How does a small protein grip a helical surface where greasy side chains lie among lysines, arginines and glutamates? Burying hydrocarbon is generally favorable, but a charge stripped of water needs a partner in return. That is the problem posed by this site on 30S ribosomal protein S23 from Bacteroidota.

The target: MKPHRNLKAWGDSISLIKEVYLVTKSFPKEELFGTTSQMRRAALSIPLNIAEGAARTSKKEFVRFLDISIGSIAELDTLLIISFELEFLSNEEFHLLNNKLDLIGKLVYGLKRKLLSE

The starting design, an 85-residue minibinder: DEDEERRAELLIIGSHIYDAIQNGGISLKTVLEVLSAFVSVYAKEEVEMLKRVIKILHDKGMSMEEFEKLQRKESKKVMKILKKR

The two are predicted to dock like this:
Amino acid sequence: MKPHRNLKAWGDSISLIKEVYLVTKSFPKEELFGTTSQMRRAALSIPLNIAEGAARTSKKEFVRFLDISIGSIAELDTLLIISFELEFLSNEEFHLLNNKLDLIGKLVYGLKRKLLSE
Amino acid sequence: DEDEERRAELLIIGSHIYDAIQNGGISLKTVLEVLSAFVSVYAKEEVEMLKRVIKILHDKGMSMEEFEKLQRKESKKVMKILKKR
């Protein structure tokens, strides 16, 4: 059994990765090692840390990995704003990604709060 | 040319993922499970090749830079390592 697969935060973050990869394929090629790479790395980090934390036997360790995911969510939020200001993202793409990321953030914070109360 | 661009993207993804193992405390098992979710973005054979590269790097303690150097010099040797059971 893979306990992270039952978490909505994990499933939604996998969907977010797919959207980030598809959207960044249209970024200028000079951004491949810049904004494109940074956005893809931040998006990848979110579900990786959720999954690793869920695999640990300690709630303390799980919370620590969720905090890493929270940091990556903040990084990606900033990169979305930067990419929108640089006109790499359309208005529709920005709001789609921003809304997905906001929901994932709420889910990760909710999971963290639950673990800390147990 | 398009193949080279796709290969560069996969190597960049690979380096990000391997960094998560080396410096982020992410287990190889977790990485391989998450990589399987990329099939909807990349062809299945590309995802499986990336999994094999990550496993080789992990098992040998080889840097991504060392792997890229080996691949350029001895591509047939690298393919044998990837297919070895």

Every structure and binding outcome here is computed rather than measured. Each trial mutates the best binder so far, called the incumbent.

Problem: Is the A20F variant worse at binding the target than the starting design?

Solution: No, it is predicted to be better. Ala20, in the binder's first helix, only grazes the target's Leu48. Phenylalanine reaches across target residues Arg41, Leu44, Ser45 and Leu48, probably burying surface that a methyl group leaves open. The binder's second helix also gains contact with target Trp10. A20F is carried forward.

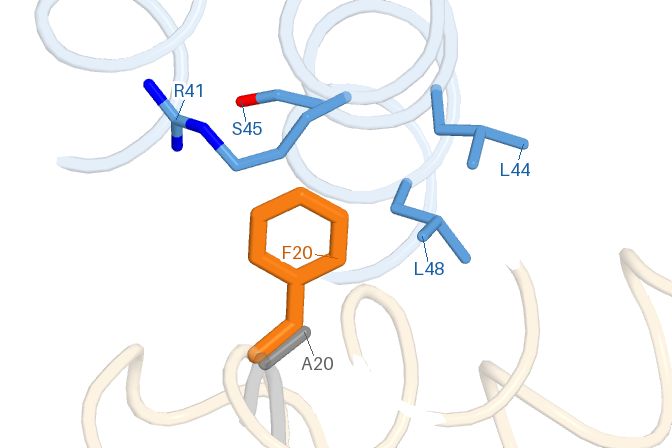
A20F near target Arg41, Leu44, Ser45 and Leu48, with the old side chain gray, the new one orange and target residues blue. Throughout, dashed lines are the polar contacts of just the one model drawn; the discussion ignores those that don't recur across predictions.

Problem: Do F20W and V41Y together reduce the binder's affinity?

Solution: Yes, predicted affinity falls sharply. In the incumbent, Phe20 covers the target's Leu44 patch, while Val41, in the second helix, rests against target Lys18 and Tyr21. The variant cannot be placed reliably on the target. Crowding by either larger side chain is plausible.

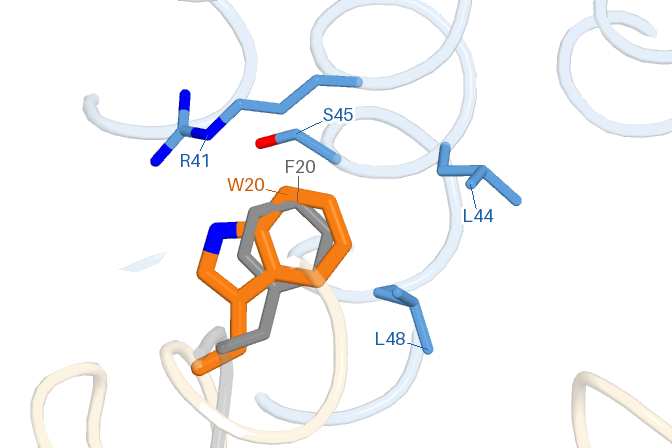
F20W with target Arg41, Leu44, Ser45 and Leu48.

Problem: What happens to binding when the binder carries F20S?

Solution: Modelled binding deteriorates. Serine gives up the ring's broad contact and merely brushes target Leu48. Like alanine, it seems too small to cover this patch, so the binder keeps Phe20.

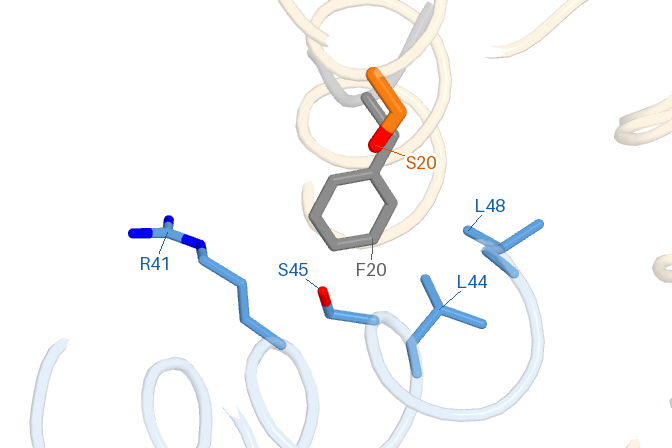
F20S with target Arg41, Leu44, Ser45 and Leu48.

Problem: Is a variant with G25Y and S27Y worse than the incumbent?

Solution: Yes, it is predicted to be far worse. In the loop after the binder's first helix, the Gly25 backbone hydrogen-bonds to target Arg56, and Ser27 holds target Glu52 through both backbone and side chain. With the tyrosines, no trustworthy arrangement emerges. Perhaps the turn cannot accommodate their bulk.

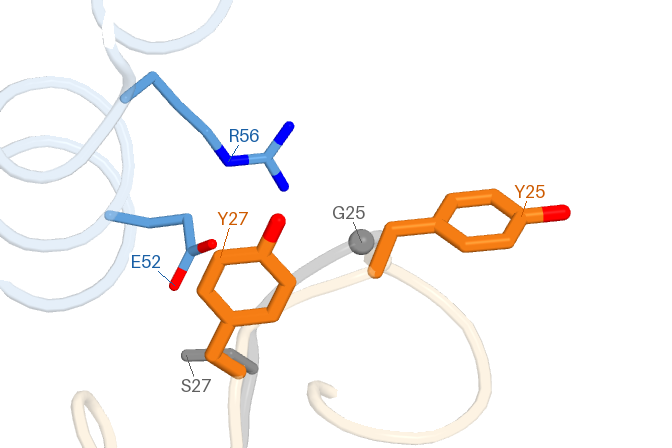
G25Y and S27Y with target Glu52 and Arg56.

Problem: Does pairing F20M with T30A reduce affinity?

Solution: Yes, computed affinity decreases. The binder's Met20 reaches the same target residues as phenylalanine. In its second helix, however, Ala30 loses threonine's hydrogen bond to target Glu52 and its close fit against target Ala51 and Glu52. That loss may matter, but either mutation could contribute.

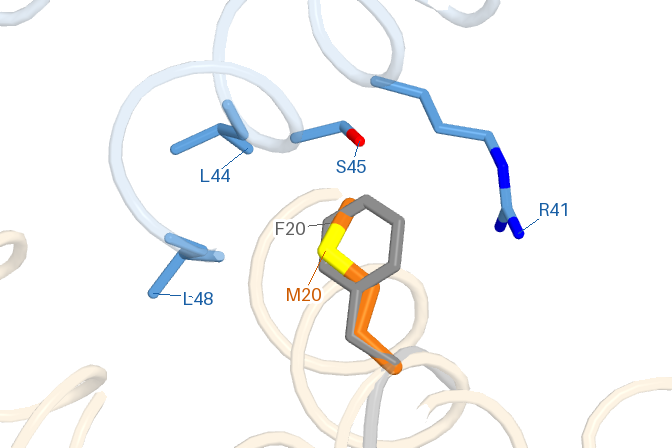
F20M with target Arg41, Leu44, Ser45 and Leu48.

Problem: What happens to binding with E9S and G25S?

Solution: Binding is expected to deteriorate. In the binder's first helix, Ser9 replaces glutamate's glancing contacts with a hydrogen bond to target Arg40. Ser25 preserves the binder loop's backbone bond to target Arg56. Although binder Val34 loses contact with target Trp10, these changes do not clearly explain the decline.

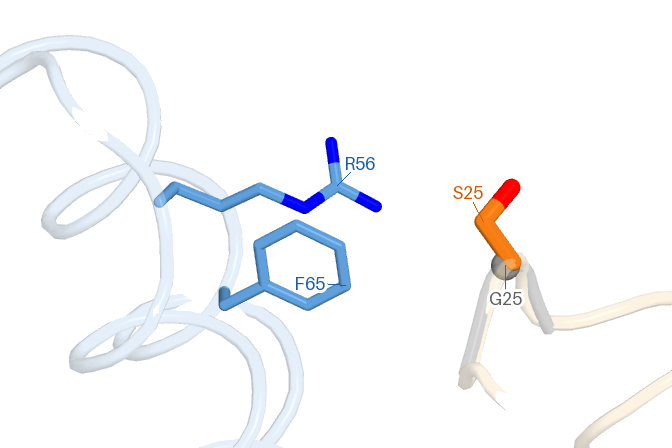
G25S with target Arg56 and Phe65.

Problem: Is a variant with I13L and I17L worse than the incumbent?

Solution: No, it is predicted to be better. Both isoleucines, in the binder's first helix, only skim target Leu44, whereas both leucines settle against it. Leucine branches farther from the backbone, which may improve the fit, and it generally suits helices. Elsewhere, binder Glu33 gains a hydrogen bond to target His4, while packing on target Trp10 is lost. Both mutations are carried forward, their separate contributions unknown.

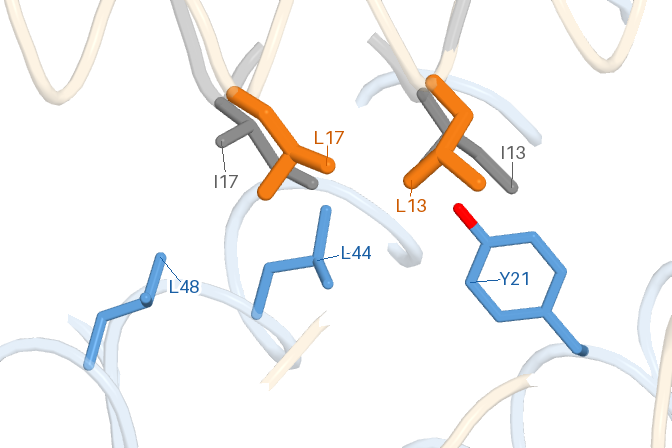
I13L and I17L with target Tyr21, Leu44 and Leu48.

Problem: Do H16Q and F20M together reduce affinity?

Solution: No, predicted affinity is about steady. His16, in the binder's first helix, hydrogen-bonds to target Ser37 and lies against target Arg41. Glutamine does a similar job, bonding to that serine's backbone, while methionine covers the phenylalanine's patch except for target Leu44. With no clear gain, the incumbent stays.

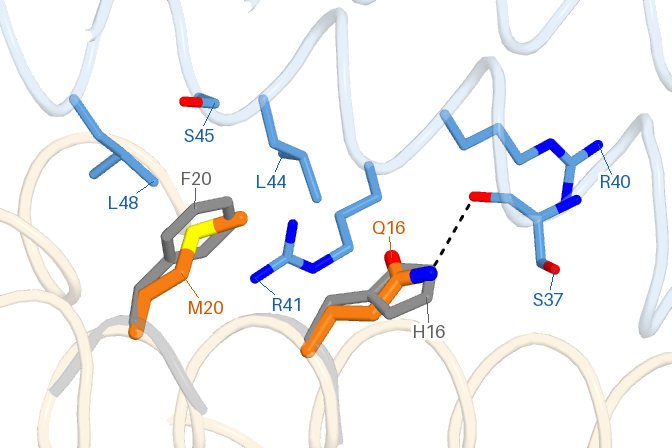
F20M and H16Q with target Ser37, Arg40, Arg41, Leu44, Ser45 and Leu48.

Problem: What happens to binding with E9H and I26A?

Solution: Modelled binding deteriorates badly. The binder's Glu9 now forms salt bridges with target Lys25 and Arg40; histidine forfeits them, though it still touches and hydrogen-bonds to that arginine. Ile26, in the binder's loop, nestles among target Leu48, Asn49, Glu52 and Phe65, where alanine scarcely reaches the glutamate. Lost charge pairing and lost burial could both be costly.

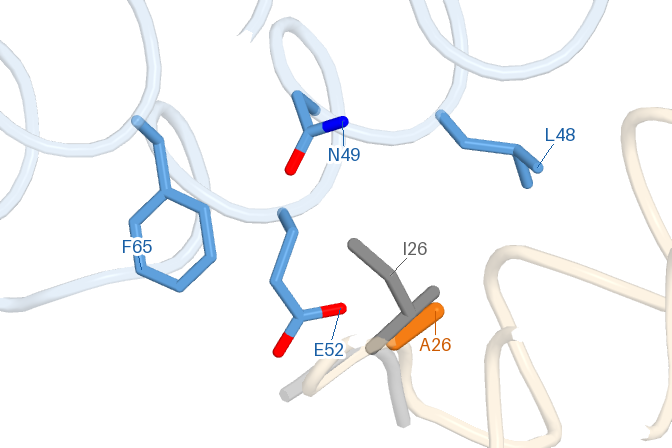
I26A with target Leu48, Asn49, Glu52 and Phe65.

Problem: Is the L13N variant worse than the incumbent?

Solution: Yes, it is predicted to be much worse. The binder's Leu13 sits against target Leu44, while asparagine instead contacts and hydrogen-bonds to target Tyr21. Binder Phe38 loses its contact with that tyrosine. The new polar bond apparently cannot repay the lost hydrophobic packing.

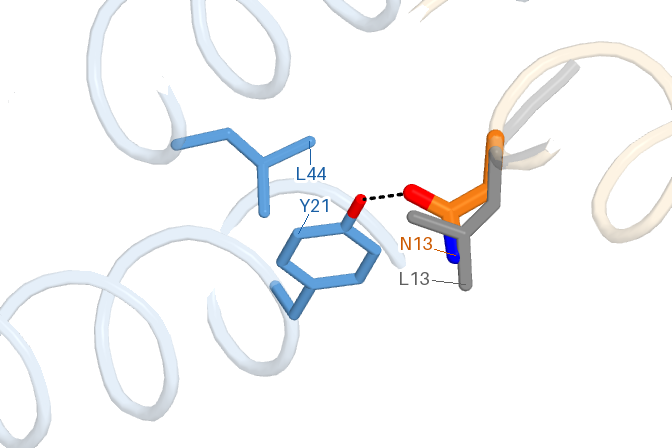
L13N with target Tyr21 and Leu44.

Problem: Does F20M alone reduce affinity?

Solution: Yes, computed affinity decreases. Methionine retains the ring's contacts with target Leu44, Ser45 and Leu48 but misses target Arg41. Binder Glu33 also loses its links to target His4 and Arg5. A flexible chain may seat this binder less well than a ring, although the level result alongside H16Q suggests that context matters.

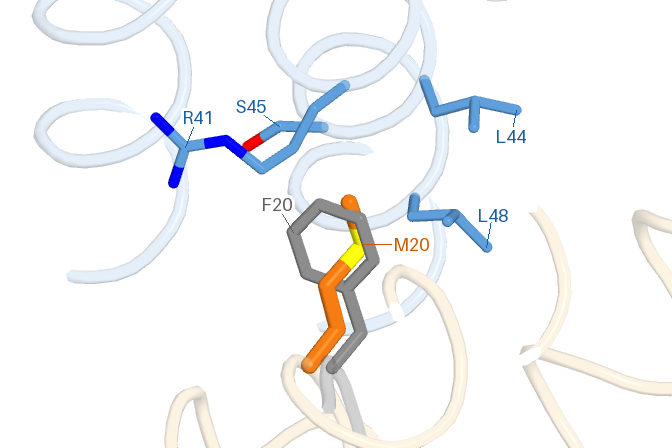
F20M with target Arg41, Leu44, Ser45 and Leu48.

Problem: What happens to binding when the binder carries E33D?

Solution: Predicted binding stays about level. In the binder's second helix, aspartate preserves glutamate's hydrogen bond to target His4 and salt bridge with target Arg5, and adds a bridge to target Lys2. Either acid seems to suit this positive corner. The incumbent keeps Glu33.

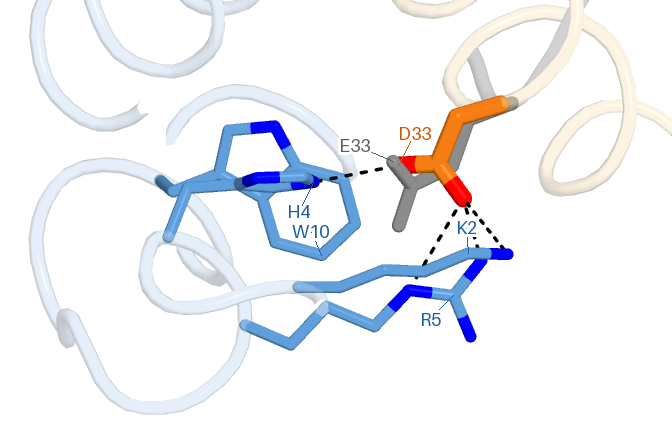
E33D with target Lys2, His4, Arg5 and Trp10.

Problem: Is a variant with H16R and A37Y worse than the incumbent?

Solution: Yes, it is predicted to be far worse. The incumbent's His16 meets target Ser37 and Arg41, and its Ala37, in the second helix, tucks against target Ile14. The variant's placement is too uncertain to read contacts from. Arginine might repel target Arg41, or tyrosine might overfill the alanine's space.

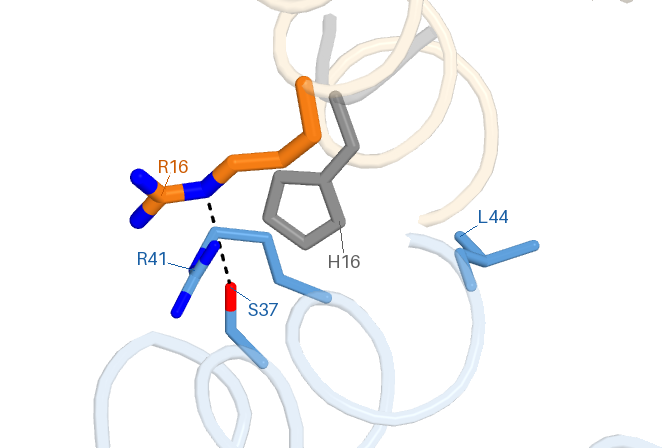
H16R with target Ser37, Arg41 and Leu44.

Problem: Do D1S and T30N together reduce affinity?

Solution: No, predicted affinity increases. The binder's first residue makes no lasting target contact in either form. Its Asn30 keeps threonine's hydrogen bond to target Glu52 and contact with target Ala51, but no longer packs against target Leu48 or Glu52. Binder Glu33 gains contact with target Trp10, while the loop lets go of target Arg56 and Phe65. This mixed exchange does not explain the improvement. Both mutations are carried forward.

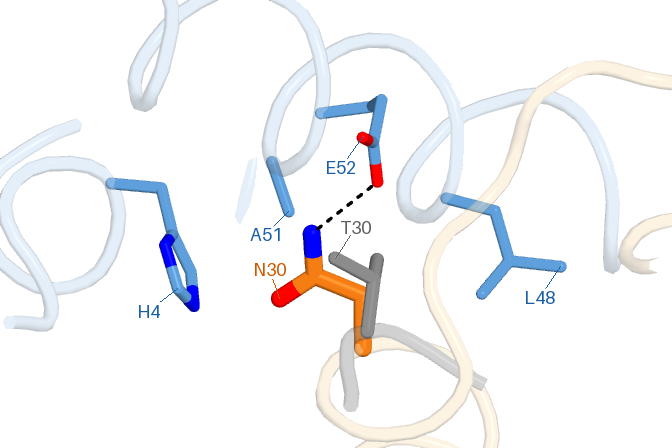
T30N with target His4, Leu48, Ala51 and Glu52.

Problem: What happens to binding when this new incumbent carries F20M?

Solution: Modelled binding stays about level. Methionine holds the ring's contacts with target Arg41, Leu44 and Ser45 but drops target Leu48. It seems an adequate hydrophobic substitute in this background, but offers no clear advantage, so the binder retains Phe20.

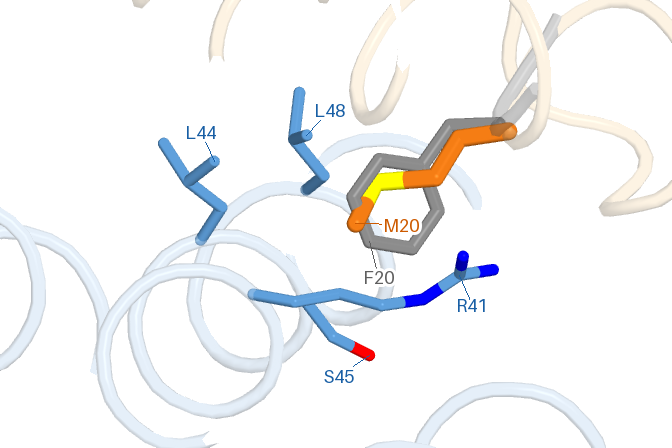
F20M with target Arg41, Leu44, Ser45 and Leu48.

Problem: Is the R72E variant worse than the incumbent?

Solution: No, it is predicted to be roughly equivalent. Position 72 lies in the binder's fourth helix, where neither side chain steadily touches the target. That probably explains why reversing the charge matters little, and the incumbent stays.

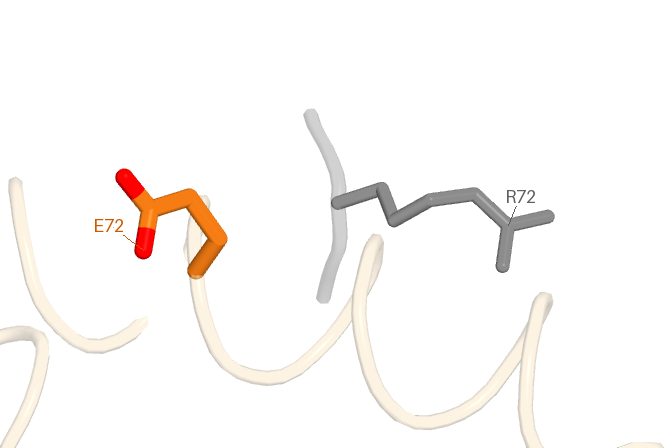
R72E, with the old binder laid onto the new pose and no target residue near enough to draw.

The best design overall carries D1S, I13L, I17L, A20F and T30N. It is predicted to bind far better than the start, with a confidently modelled interface.

Its sequence: SEDEERRAELLILGSHLYDFIQNGGISLKNVLEVLSAFVSVYAKEEVEMLKRVIKILHDKGMSMEEFEKLQRKESKKVMKILKKR

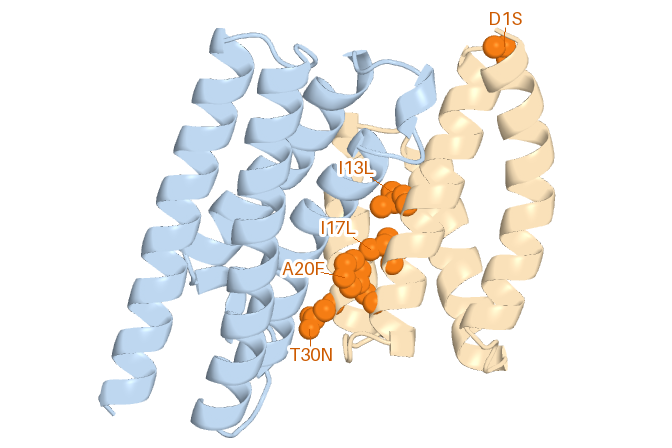
The whole final complex, with the target pale blue, the binder pale orange and side chains that differ from the start as orange spheres.

What does this target want? The predictions favor hydrophobic cover over the target's Leu44 and Leu48, supplied by leucines at binder positions 13 and 17, phenylalanine at 20 and isoleucine at 26, with binder Val34 and Phe38 alongside. Methionine can stand in at 20, but only in some backgrounds.

Around that core, they favor matched polar partners on the binder: Glu9 for target Lys25 and Arg40, histidine or perhaps glutamine at 16 for target Ser37, Ser27 and Asn30 for target Glu52, and either acid at 33 for target His4 and Arg5.

They disfavor small residues at binder position 20 and asparagine at 13. Paired mutations, where blame is less certain, also argue against tyrosines at binder positions 25, 27, 37 and 41, tryptophan at 20, arginine at 16, serine at 25, alanine at 26 or 30, and giving up the acid at 9.